Scientist: This site poses a mixed chemical problem. A greasy patch on a target helix sits beside acidic side chains, and polar loops and a strand edge run alongside. A binder has to cover the grease and still give the charged and polar groups partners. The target is a DUF3800 domain-containing protein from Pelotomaculum, and the binder is a 64-residue minibinder.
Target sequence: MNLIFDESGNWDRNTERYFVIGGYVTQNQYRIRAVMRRAVKDVREQFPSLSALPEIKANNCPSIAKDYIIRKLAKENIDIYYIVVDKNHLDYNLLESNYNRFYNYQLGLVARYIRSTNNFTELNFTIDNKSLKVGSLNSFEDYIAIKLNFGLRKQTYVSVKYLDSQHFFEIQAADFICNALWGRENYPNTDLYSPFIWRLVKKRLKFPITGFGK
Starting binder, our first parent: NKKLRKELMEAIDKALDSALGDDDLSEDEKRRRRRRIRRQLRDIINRRADSGADGLLEAYFDFI

Computed backbone of the complex, before any changes:
Amino acid sequence: MNLIFDESGNWDRNTERYFVIGGYVTQNQYRIRAVMRRAVKDVREQFPSLSALPEIKANNCPSIAKDYIIRKLAKENIDIYYIVVDKNHLDYNLLESNYNRFYNYQLGLVARYIRSTNNFTELNFTIDNKSLKVGSLNSFEDYIAIKLNFGLRKQTYVSVKYLDSQHFFEIQAADFICNALWGRENYPNTDLYSPFIWRLVKKRLKFPITGFGK
Amino acid sequence: NKKLRKELMEAIDKALDSALGDDDLSEDEKRRRRRRIRRQLRDIINRRADSGADGLLEAYFDFI
């Protein structure tokens, strides 16, 4: 089973309150790549200011183009899983110098949920290599393998790939999904995009469980 | 350390005694998947053992 993960937001206390980490699960990663490649081509053709960019990111995308892309992804057979981190309840003294470890911990909560609620015995992660969590390629893979097999006691083969989103449209699709969910969490009154993909959301996790949102 | 590594390998084999719950796998595919999982966990133990006694003890506590 293929898991494509990204994030929207950051750890900085001076930005929006909620940080979103997650993505989607698919049995056909190449179909998602093809759908996203076509949608990006259509957007580049309609918006000359975007045609020269090495990558069209959700946060720099005109609203009409973002709507188009999200609607294309909403038709696909994917399951969406994400965690919302409430930055108001984090200990920033502890978090400093540990951002990558904490990112991997949050992603691990999502992965553990996916394995606990599904019968997939092989999890293949694809993650943007420019993500904040990139510090050691083997440490997250080893961490998840141990937690699923011995902590959860659910037998699982785990592989993790870190790839450049500029060259992989399936990762660009995760960028748009996470951005739409970030908009839902931080700007619920003006959120235009998450309603199109909401039926695909299988789980919204919260961190911390105690005190979230308060 | 040699005794602790042996105990961890036995714990891996015990953890893998239950059947795989993947609806799409044949019995042969389940056996191959179990072998790959066993190899992955063994390789993790070996890497932690190479990092010294503390790494091996950390792996032991994760299995218990």
């Amino acid at each position: 089973m293929n898991l494509i993960f990204d994030e929207s937001g950051n750890w900085d206390r001076n930005t929006e309150r909620y940080f979103v980490i997650g993505g989607y699960v698919t049995q056909n990663q190449y179909r998602i790549r093809a759908v996203m490649r076509r949608a990006v081509k259509d957007v580049r053709e309609q918006f000359p200011s975007l045609s020269a960019l090495p990558e069209i990111k959700a946060n720099n995308c005109p609203s009409i183009a973002k709507d188009y892309i999200i609607r294309k992804l909403a038709k696909e057979n994917i399951d969406i899983y994400y965690i919302v981190v409430d930055k108001n309840h984090l200990d920033y003294n502890l978090l400093e110098s540990n951002y990558n470890r904490f990112y991997n911990y949050q992603l691990g909560l999502v992965a553990r949920y996916i394995r606990s609620t599904n019968n997939f015995t092989e999890l293949n992660f694809t993650i943007d290599n420019k993500s904040l969590k990139v510090g050691s390629l083997n440490s997250f893979e080893d961490y998840i393998a141990i937690k699923l097999n011995f902590g959860l006691r659910k037998q699982t083969y785990v592989s993790v790939k870190y790839l450049d989103s500029q060259h992989f449209f399936e990762i660009q699709a995760a960028d748009f999904i996470c951005n739409a969910l970030w908009g839902r969490e931080n700007y619920p009154n003006t959120d235009l995009y998450s309603p199109f993909i909401w039926r695909l959301v299988k789980k919204r996790l919260k961190f911390p469980i105690t005190g979230f949102g308060k | 350390n040699k005794k602790l590594r042996k105990e961890l390998m036995e714990a891996i084999d015990k953890a893998l005694d239950s059947a795989l719950g993947d609806d799409d796998l044949s019995e042969d595919e389940k056996r191959r998947r179990r072998r790959r999982i066993r190899r992955q966990l063994r390789d993790i133990i070996n890497r932690r053992a190479d990092s010294g006694a503390d790494g091996l003890l950390e792996a032991y506590f994760d299995f218990i």

Colleague: Keep in mind that every structure and every outcome here is computed; no binding has been measured. In the starting model, the binder's helices 1 and 2 do most of the work. I12, A15 and L41 cover the target's F150, R33 and R36 pair with its E122, and R47 pairs with its D142.

Scientist: Take L16V/R47I/F63G first. In the parent, L16 on helix 1 packs against the target's Q155, R47 on helix 2 forms a salt bridge with D142, and F63 on helix 3 covers F150. After these edits, is the predicted binding going down?

Colleague: Yes, a long way down, so the parent stays. The model finds no reliable placement for this design, so there are no new contacts to read. One likely factor is that isoleucine has no charge to offer D142, but the three edits can't be separated.

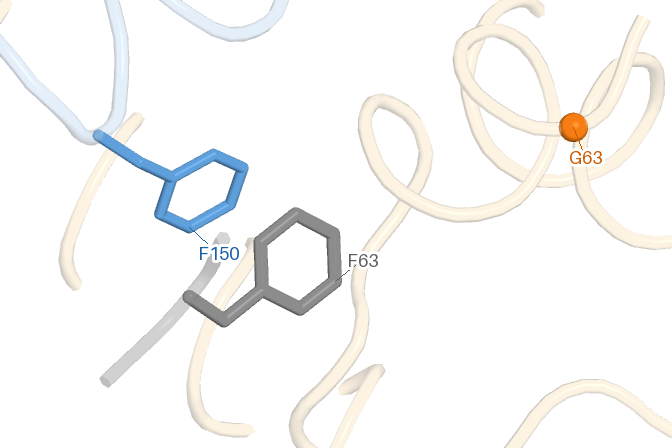
Close-up of F63G beside the target's F150, with the variant laid onto the parent's pose; the old side chain is gray, the new one orange and the target residue blue. In every panel, a dashed line is a polar contact in that particular model; the text goes by what most predictions agree on, which may be fewer bonds.

Scientist: Good or bad for predicted binding: A11E/L16A/Q40E? A11 only grazes F150, and L16 packs on Q155. Q40, on helix 2, packs on Y157 and its side chain hydrogen-bonds to the backbone of V158.

Colleague: Bad, by a large margin, and the parent is unchanged. No trustworthy pose comes out. Two new negative charges on a surface that already holds E122, E141 and D142 may be part of the trouble.

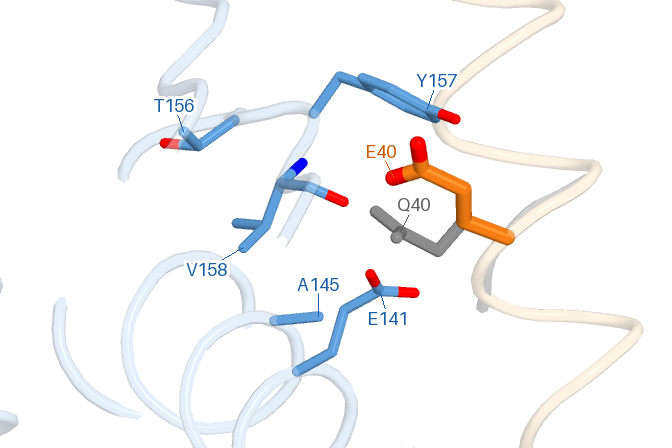
Close-up of Q40E with the target's E141, A145, T156, Y157 and V158, the variant laid onto the parent's pose.

Scientist: What's the verdict on A19L/L25M/L41K? A19 and L25 are loop residues that lightly touch Q155 and T121. L41, on helix 2, packs against A145, N149 and F150.

Colleague: Unfavourable, with much weaker binding predicted. The parent stays, and the new side chains can't be placed with confidence. L41K probably matters, since it puts a charge where a greasy side chain had met A145 and F150.

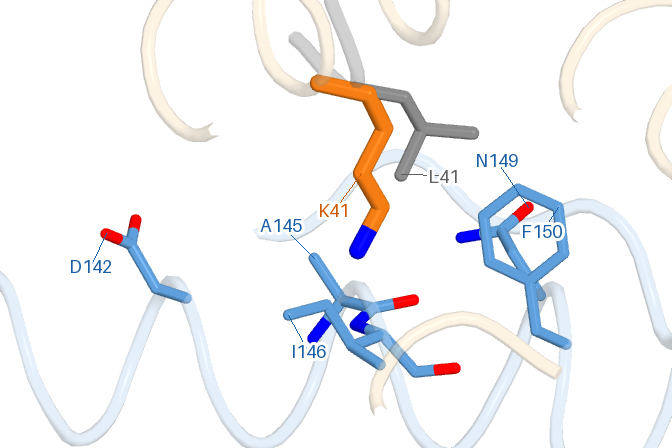
Close-up of L41K with the target's D142, A145, I146, N149 and F150, the variant laid onto the parent's pose.

Scientist: Now L20A/R36M/L41R. L20, in the loop after helix 1, packs on T121 and Q155. R36 on helix 2 pairs with E122 and packs on Y157, and L41 is the same greasy contact as before. Does the predicted binding drop?

Colleague: Yes, and steeply, so nothing is carried forward. The interface is no longer modelled reliably. Methionine can't replace arginine's charge opposite E122, and arginine at 41 again brings charge to the greasy patch. Either could contribute.

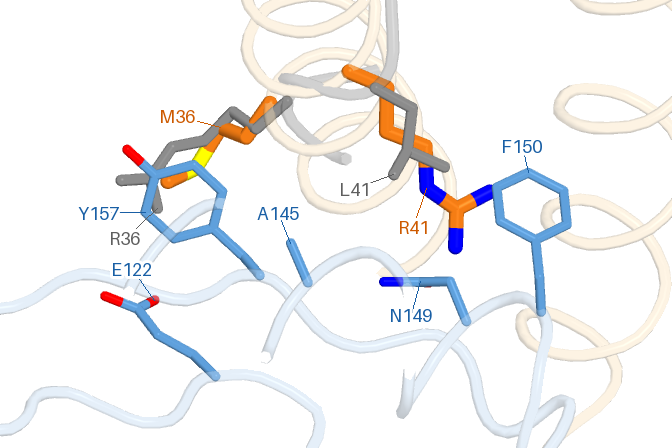
Close-up of R36M and L41R with the target's E122, A145, N149, F150 and Y157, the variant laid onto the parent's pose.

Scientist: Is A15P/L20A/Q40H good or bad for predicted binding? A15, within helix 1, packs on F150 and makes a backbone hydrogen bond to Q155. L20 touches T121 and Q155, while Q40 holds Y157 and the backbone of V158.

Colleague: Bad, and again the predicted loss is large. The parent stands, with no dependable pose for the edited design. Proline tends to disrupt a helix, so A15P is a plausible culprit, though not a proven one.

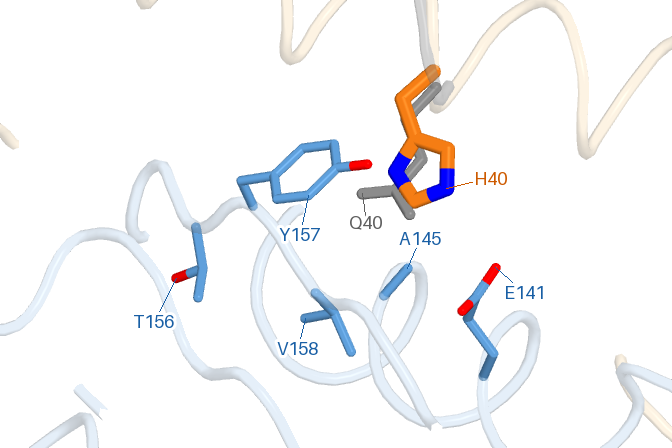
Close-up of Q40H with the target's E141, A145, T156, Y157 and V158.

Scientist: And the verdict on L16M/L41F? Both old leucines are greasy contacts, L16 on Q155 and L41 on A145, N149 and F150.

Colleague: Unfavourable: binding is predicted to be weaker, though the drop is less severe than in the designs so far. The parent stays. The pose is too uncertain to show new contacts. Both replacements remain greasy, so lost polarity isn't the explanation; phenylalanine's bulk may fit poorly at 41.

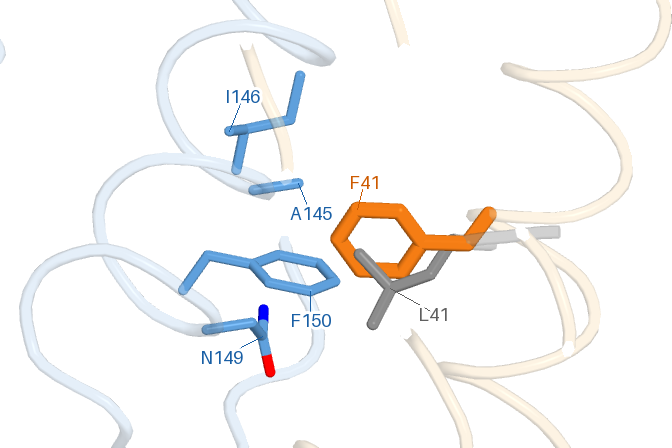
Close-up of L41F with the target's A145, I146, N149 and F150.

Scientist: With L20H/Q40L/R47H, the old residues are L20 on T121 and Q155, Q40 on Y157 and the V158 backbone, and R47 in its salt bridge with D142. Does predicted binding go down?

Colleague: It does, by a lot, and the parent is kept. The model can't settle on a binding mode. Leucine at 40 can't make a side-chain hydrogen bond, which may explain some of the loss.

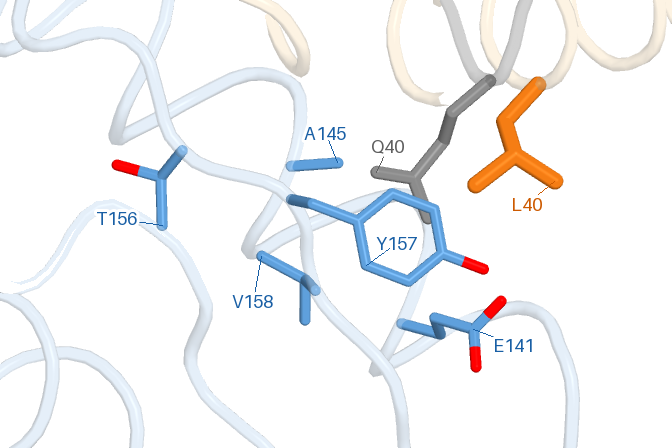
Close-up of Q40L with the target's E141, A145, T156, Y157 and V158, the variant laid onto the parent's pose.

Scientist: S18D/L25V/L41K: good or bad for predicted binding? S18, in the loop after helix 1, makes a backbone hydrogen bond and another hydrogen bond to Q155. L25 just reaches T121, and L41 covers A145, N149 and F150.

Colleague: Bad, with a large predicted loss, so the parent remains. No contacts can be assigned with confidence. This is lysine at 41 a second time, in different company, which fits the idea that charge is unwelcome there.

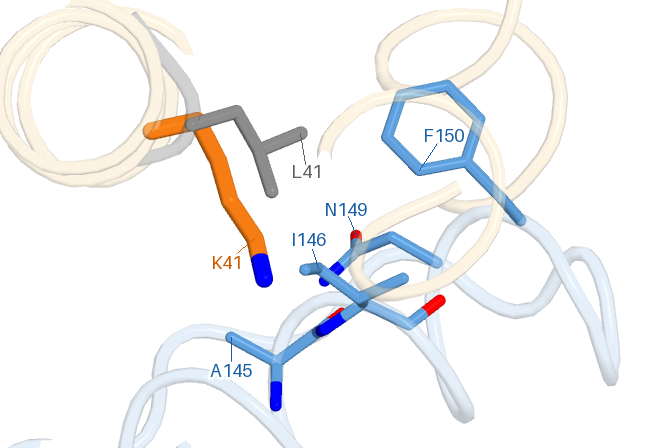
Close-up of L41K with the target's A145, I146, N149 and F150, the variant laid onto the parent's pose.

Scientist: What's the verdict on S18N/I37R? S18 has those hydrogen bonds to Q155, and I37 on helix 2 packs on Q155, T156 and Y157.

Colleague: Strongly unfavourable in the predictions, and the parent doesn't change. The complex isn't modelled with any certainty. I37R swaps a greasy side chain for a large charged one, a likely but unisolated cause.

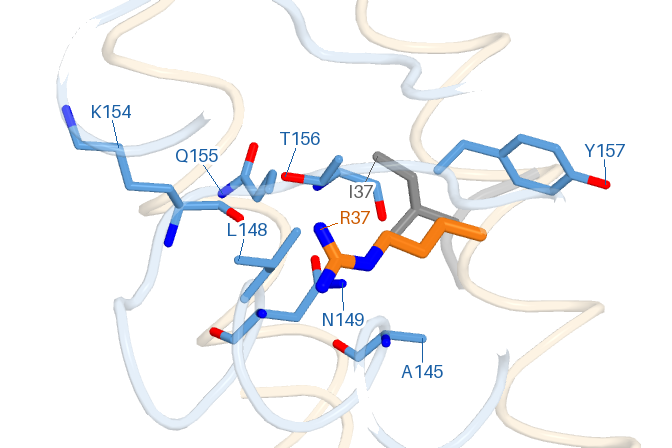
Close-up of I37R with the target's A145, L148, N149, K154, Q155, T156 and Y157, the variant laid onto the parent's pose.

Scientist: Next is R36K/R48Y/L56E. R36 pairs with E122 and packs on Y157. R48 on helix 2 and L56 on helix 3 have no steady target contact. Is the predicted binding going down?

Colleague: No, it's predicted to go up, and all three edits enter the new parent. K36 keeps both the salt bridge to E122 and the packing on Y157, as expected if positive charge is what counts. Y48 and E56 still touch nothing steadily, while G21 gains a backbone hydrogen bond to N119. The contacts don't show which edit helps.

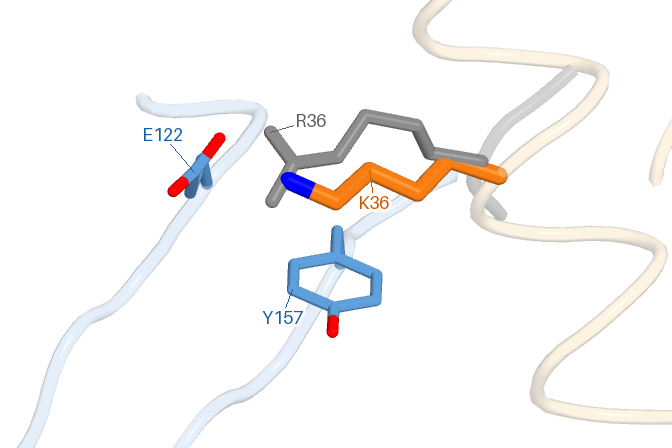
Close-up of R36K with the target's E122 and Y157.

Scientist: From that parent, is S18R/L41F good or bad for predicted binding? S18 still hydrogen-bonds to Q155, and L41 still packs on A145, N149 and F150.

Colleague: Bad, with a large predicted drop, so the parent holds. The new side chains have no reliable positions. Phenylalanine at 41 has now appeared in two losing designs, and its size may be the difficulty, but S18R could share the blame.

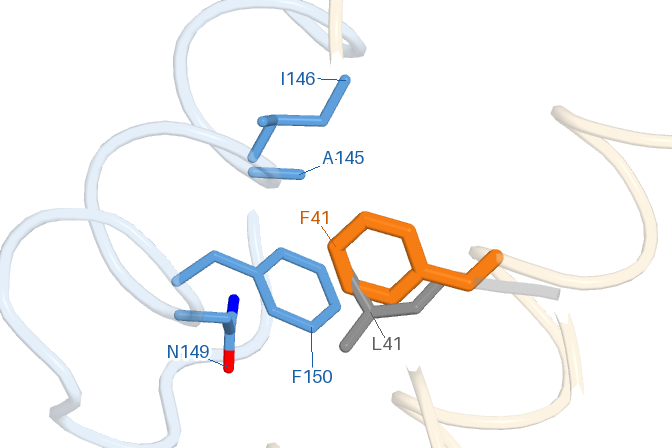
Close-up of L41F with the target's A145, I146, N149 and F150.

Scientist: What's the verdict on A15M/G21I/F61M? A15 packs on F150 and makes its backbone hydrogen bond to Q155. G21, in the loop, has the one to N119. F61 on helix 3 has no steady contact.

Colleague: Favourable: binding is predicted to improve, and all three edits are carried forward. M15 keeps the backbone hydrogen bond and packs on N149 and Q155 instead of F150. I21 only skims N119 and T121, and M61 touches nothing steadily. D22 gains a side-chain hydrogen bond to T121's backbone, while S18 keeps only its backbone one to Q155. Methionine's longer side chain may help, but the edits aren't separated.

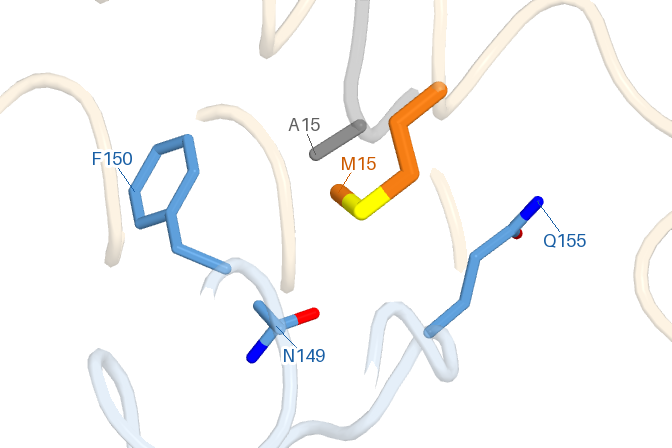
Close-up of A15M with the target's N149, F150 and Q155.

Scientist: Now I12V/Y60L. I12 on helix 1 packs on F150. Y60 on helix 3 packs on R101, N104 and Y143 and hydrogen-bonds to N104. Does the predicted binding fall?

Colleague: No, it rises in the predictions, and both edits join the parent. V12 still covers F150. L60 gives up Y60's contacts and packs on I146, where Y48 now packs too. I21 settles on N119, though L41 loses A145. Greasy L60 suits greasy I146, which is a reasonable guess at the gain.

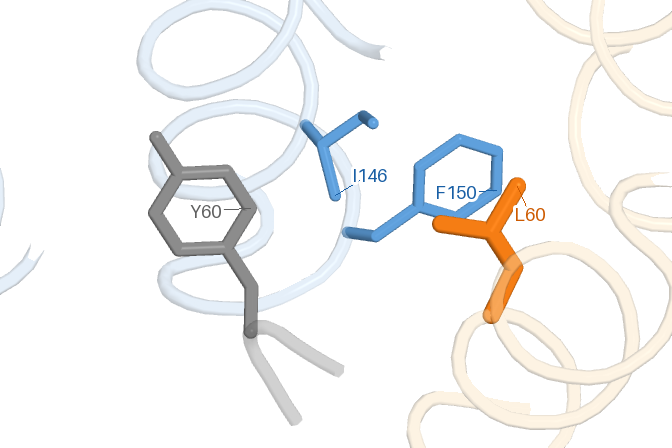
Close-up of Y60L with the target's I146 and F150, the old binder laid onto the new pose.

Scientist: R33L/L41I: good or bad for predicted binding? R33 on helix 2 packs on T121 and E122, hydrogen-bonds to T121 and pairs with E122. L41 now packs on N149.

Colleague: Bad: binding is predicted to weaken, so neither edit is kept. L33 still packs on T121 but loses the hydrogen bond and everything it had with E122. I41 touches N149 and F150. An uncharged leucine can't answer E122, which probably costs more than the extra greasy contact returns.

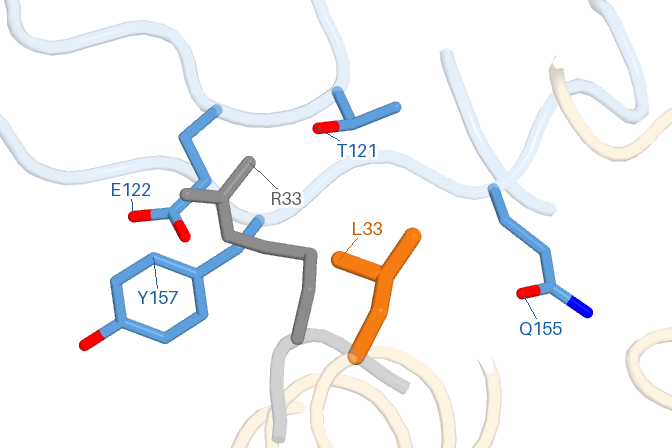
Close-up of R33L with the target's T121, E122, Q155 and Y157.

Scientist: What's the verdict on N1S/R33L/S51A? Neither N1 nor S51 has a steady target contact, and R33 has the same role at T121 and E122.

Colleague: Unfavourable, with weaker binding predicted, and the parent stays. L33 packs on T121 and Y157, again without the salt bridge. S1 touches nothing steadily and A51 merely grazes L137, so R33L is the likeliest cause.

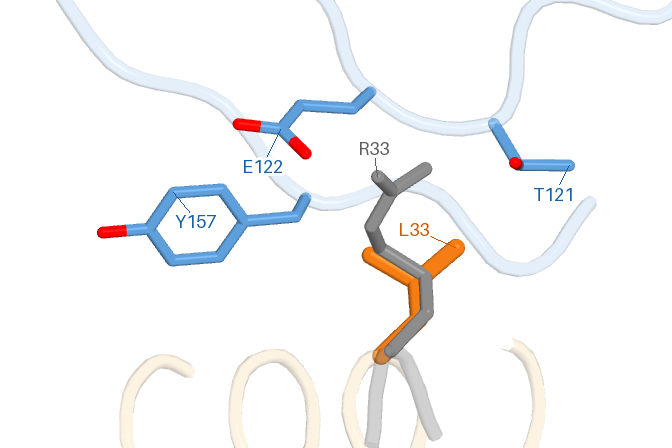
Close-up of R33L with the target's T121, E122 and Y157.

Scientist: And A19G/R33L/L41I? A19 brushes Q155, R33 holds T121 and E122, and L41 packs on N149. Is the predicted binding going down?

Colleague: Yes, it's predicted to go down, and the parent is unchanged. L33 keeps only T121, I41 moves to F150, and G19 still just brushes Q155. S18 also loses its backbone hydrogen bond to Q155. The missing charge opposite E122 is again the simplest explanation.

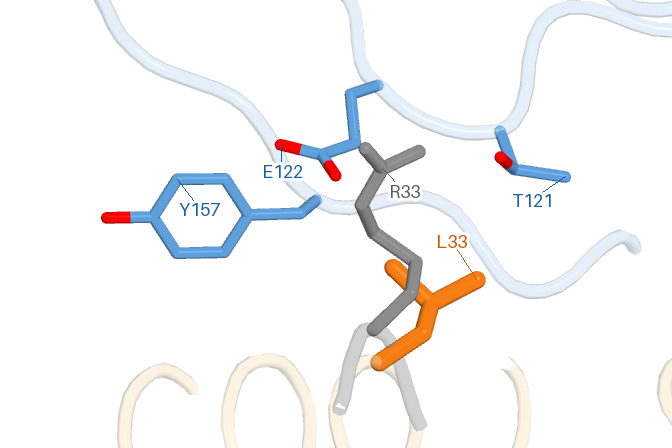
Close-up of R33L with the target's T121, E122 and Y157.

Scientist: So which design stands as the overall best?

Colleague: The one that took in I12V/Y60L. It also carries R36K/R48Y/L56E and A15M/G21I/F61M, and its predicted binding is far better than the starting design's.
Final binder: NKKLRKELMEAVDKMLDSALIDDDLSEDEKRRRRRKIRRQLRDIINRYADSGADGELEALMDFI

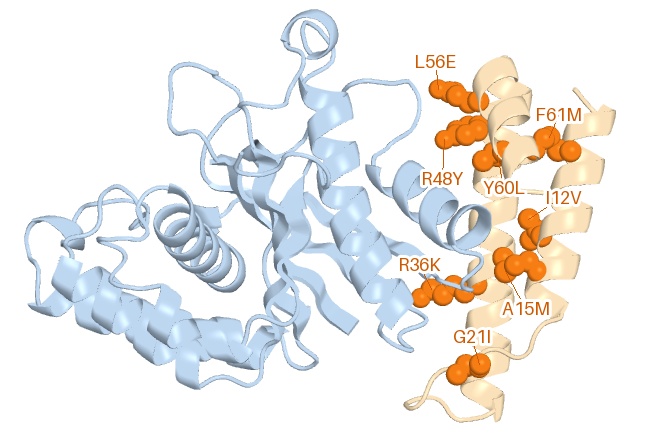
The whole final complex, with the target pale blue, the binder pale orange and the side chains that differ from the start shown as orange spheres.

Scientist: What does this target want from a binder, then?

Colleague: The predictions favor positive charge facing the acids. At 36, lysine serves as well as arginine in keeping the E122 contact, and R33 should stay, since all three designs with leucine there lose ground. R47 opposite D142 looks worth keeping too, though isoleucine and histidine were tried only alongside other edits.

Scientist: And the greasy and polar positions?

Colleague: Keep 12, 37, 41 and 60 greasy: valine works at 12 and leucine at 60, both facing the target's helix. At 41, leucine is the safest choice. Lysine, arginine, phenylalanine and isoleucine all sit in losing designs, though never alone. Position 15 accepts methionine, but proline is a risk. Q40 is best left as glutamine for Y157 and V158, and S18 as serine near Q155, with the caveat that their replacements also came in combinations. Above all, avoid putting charge on the greasy patch or removing it opposite E122.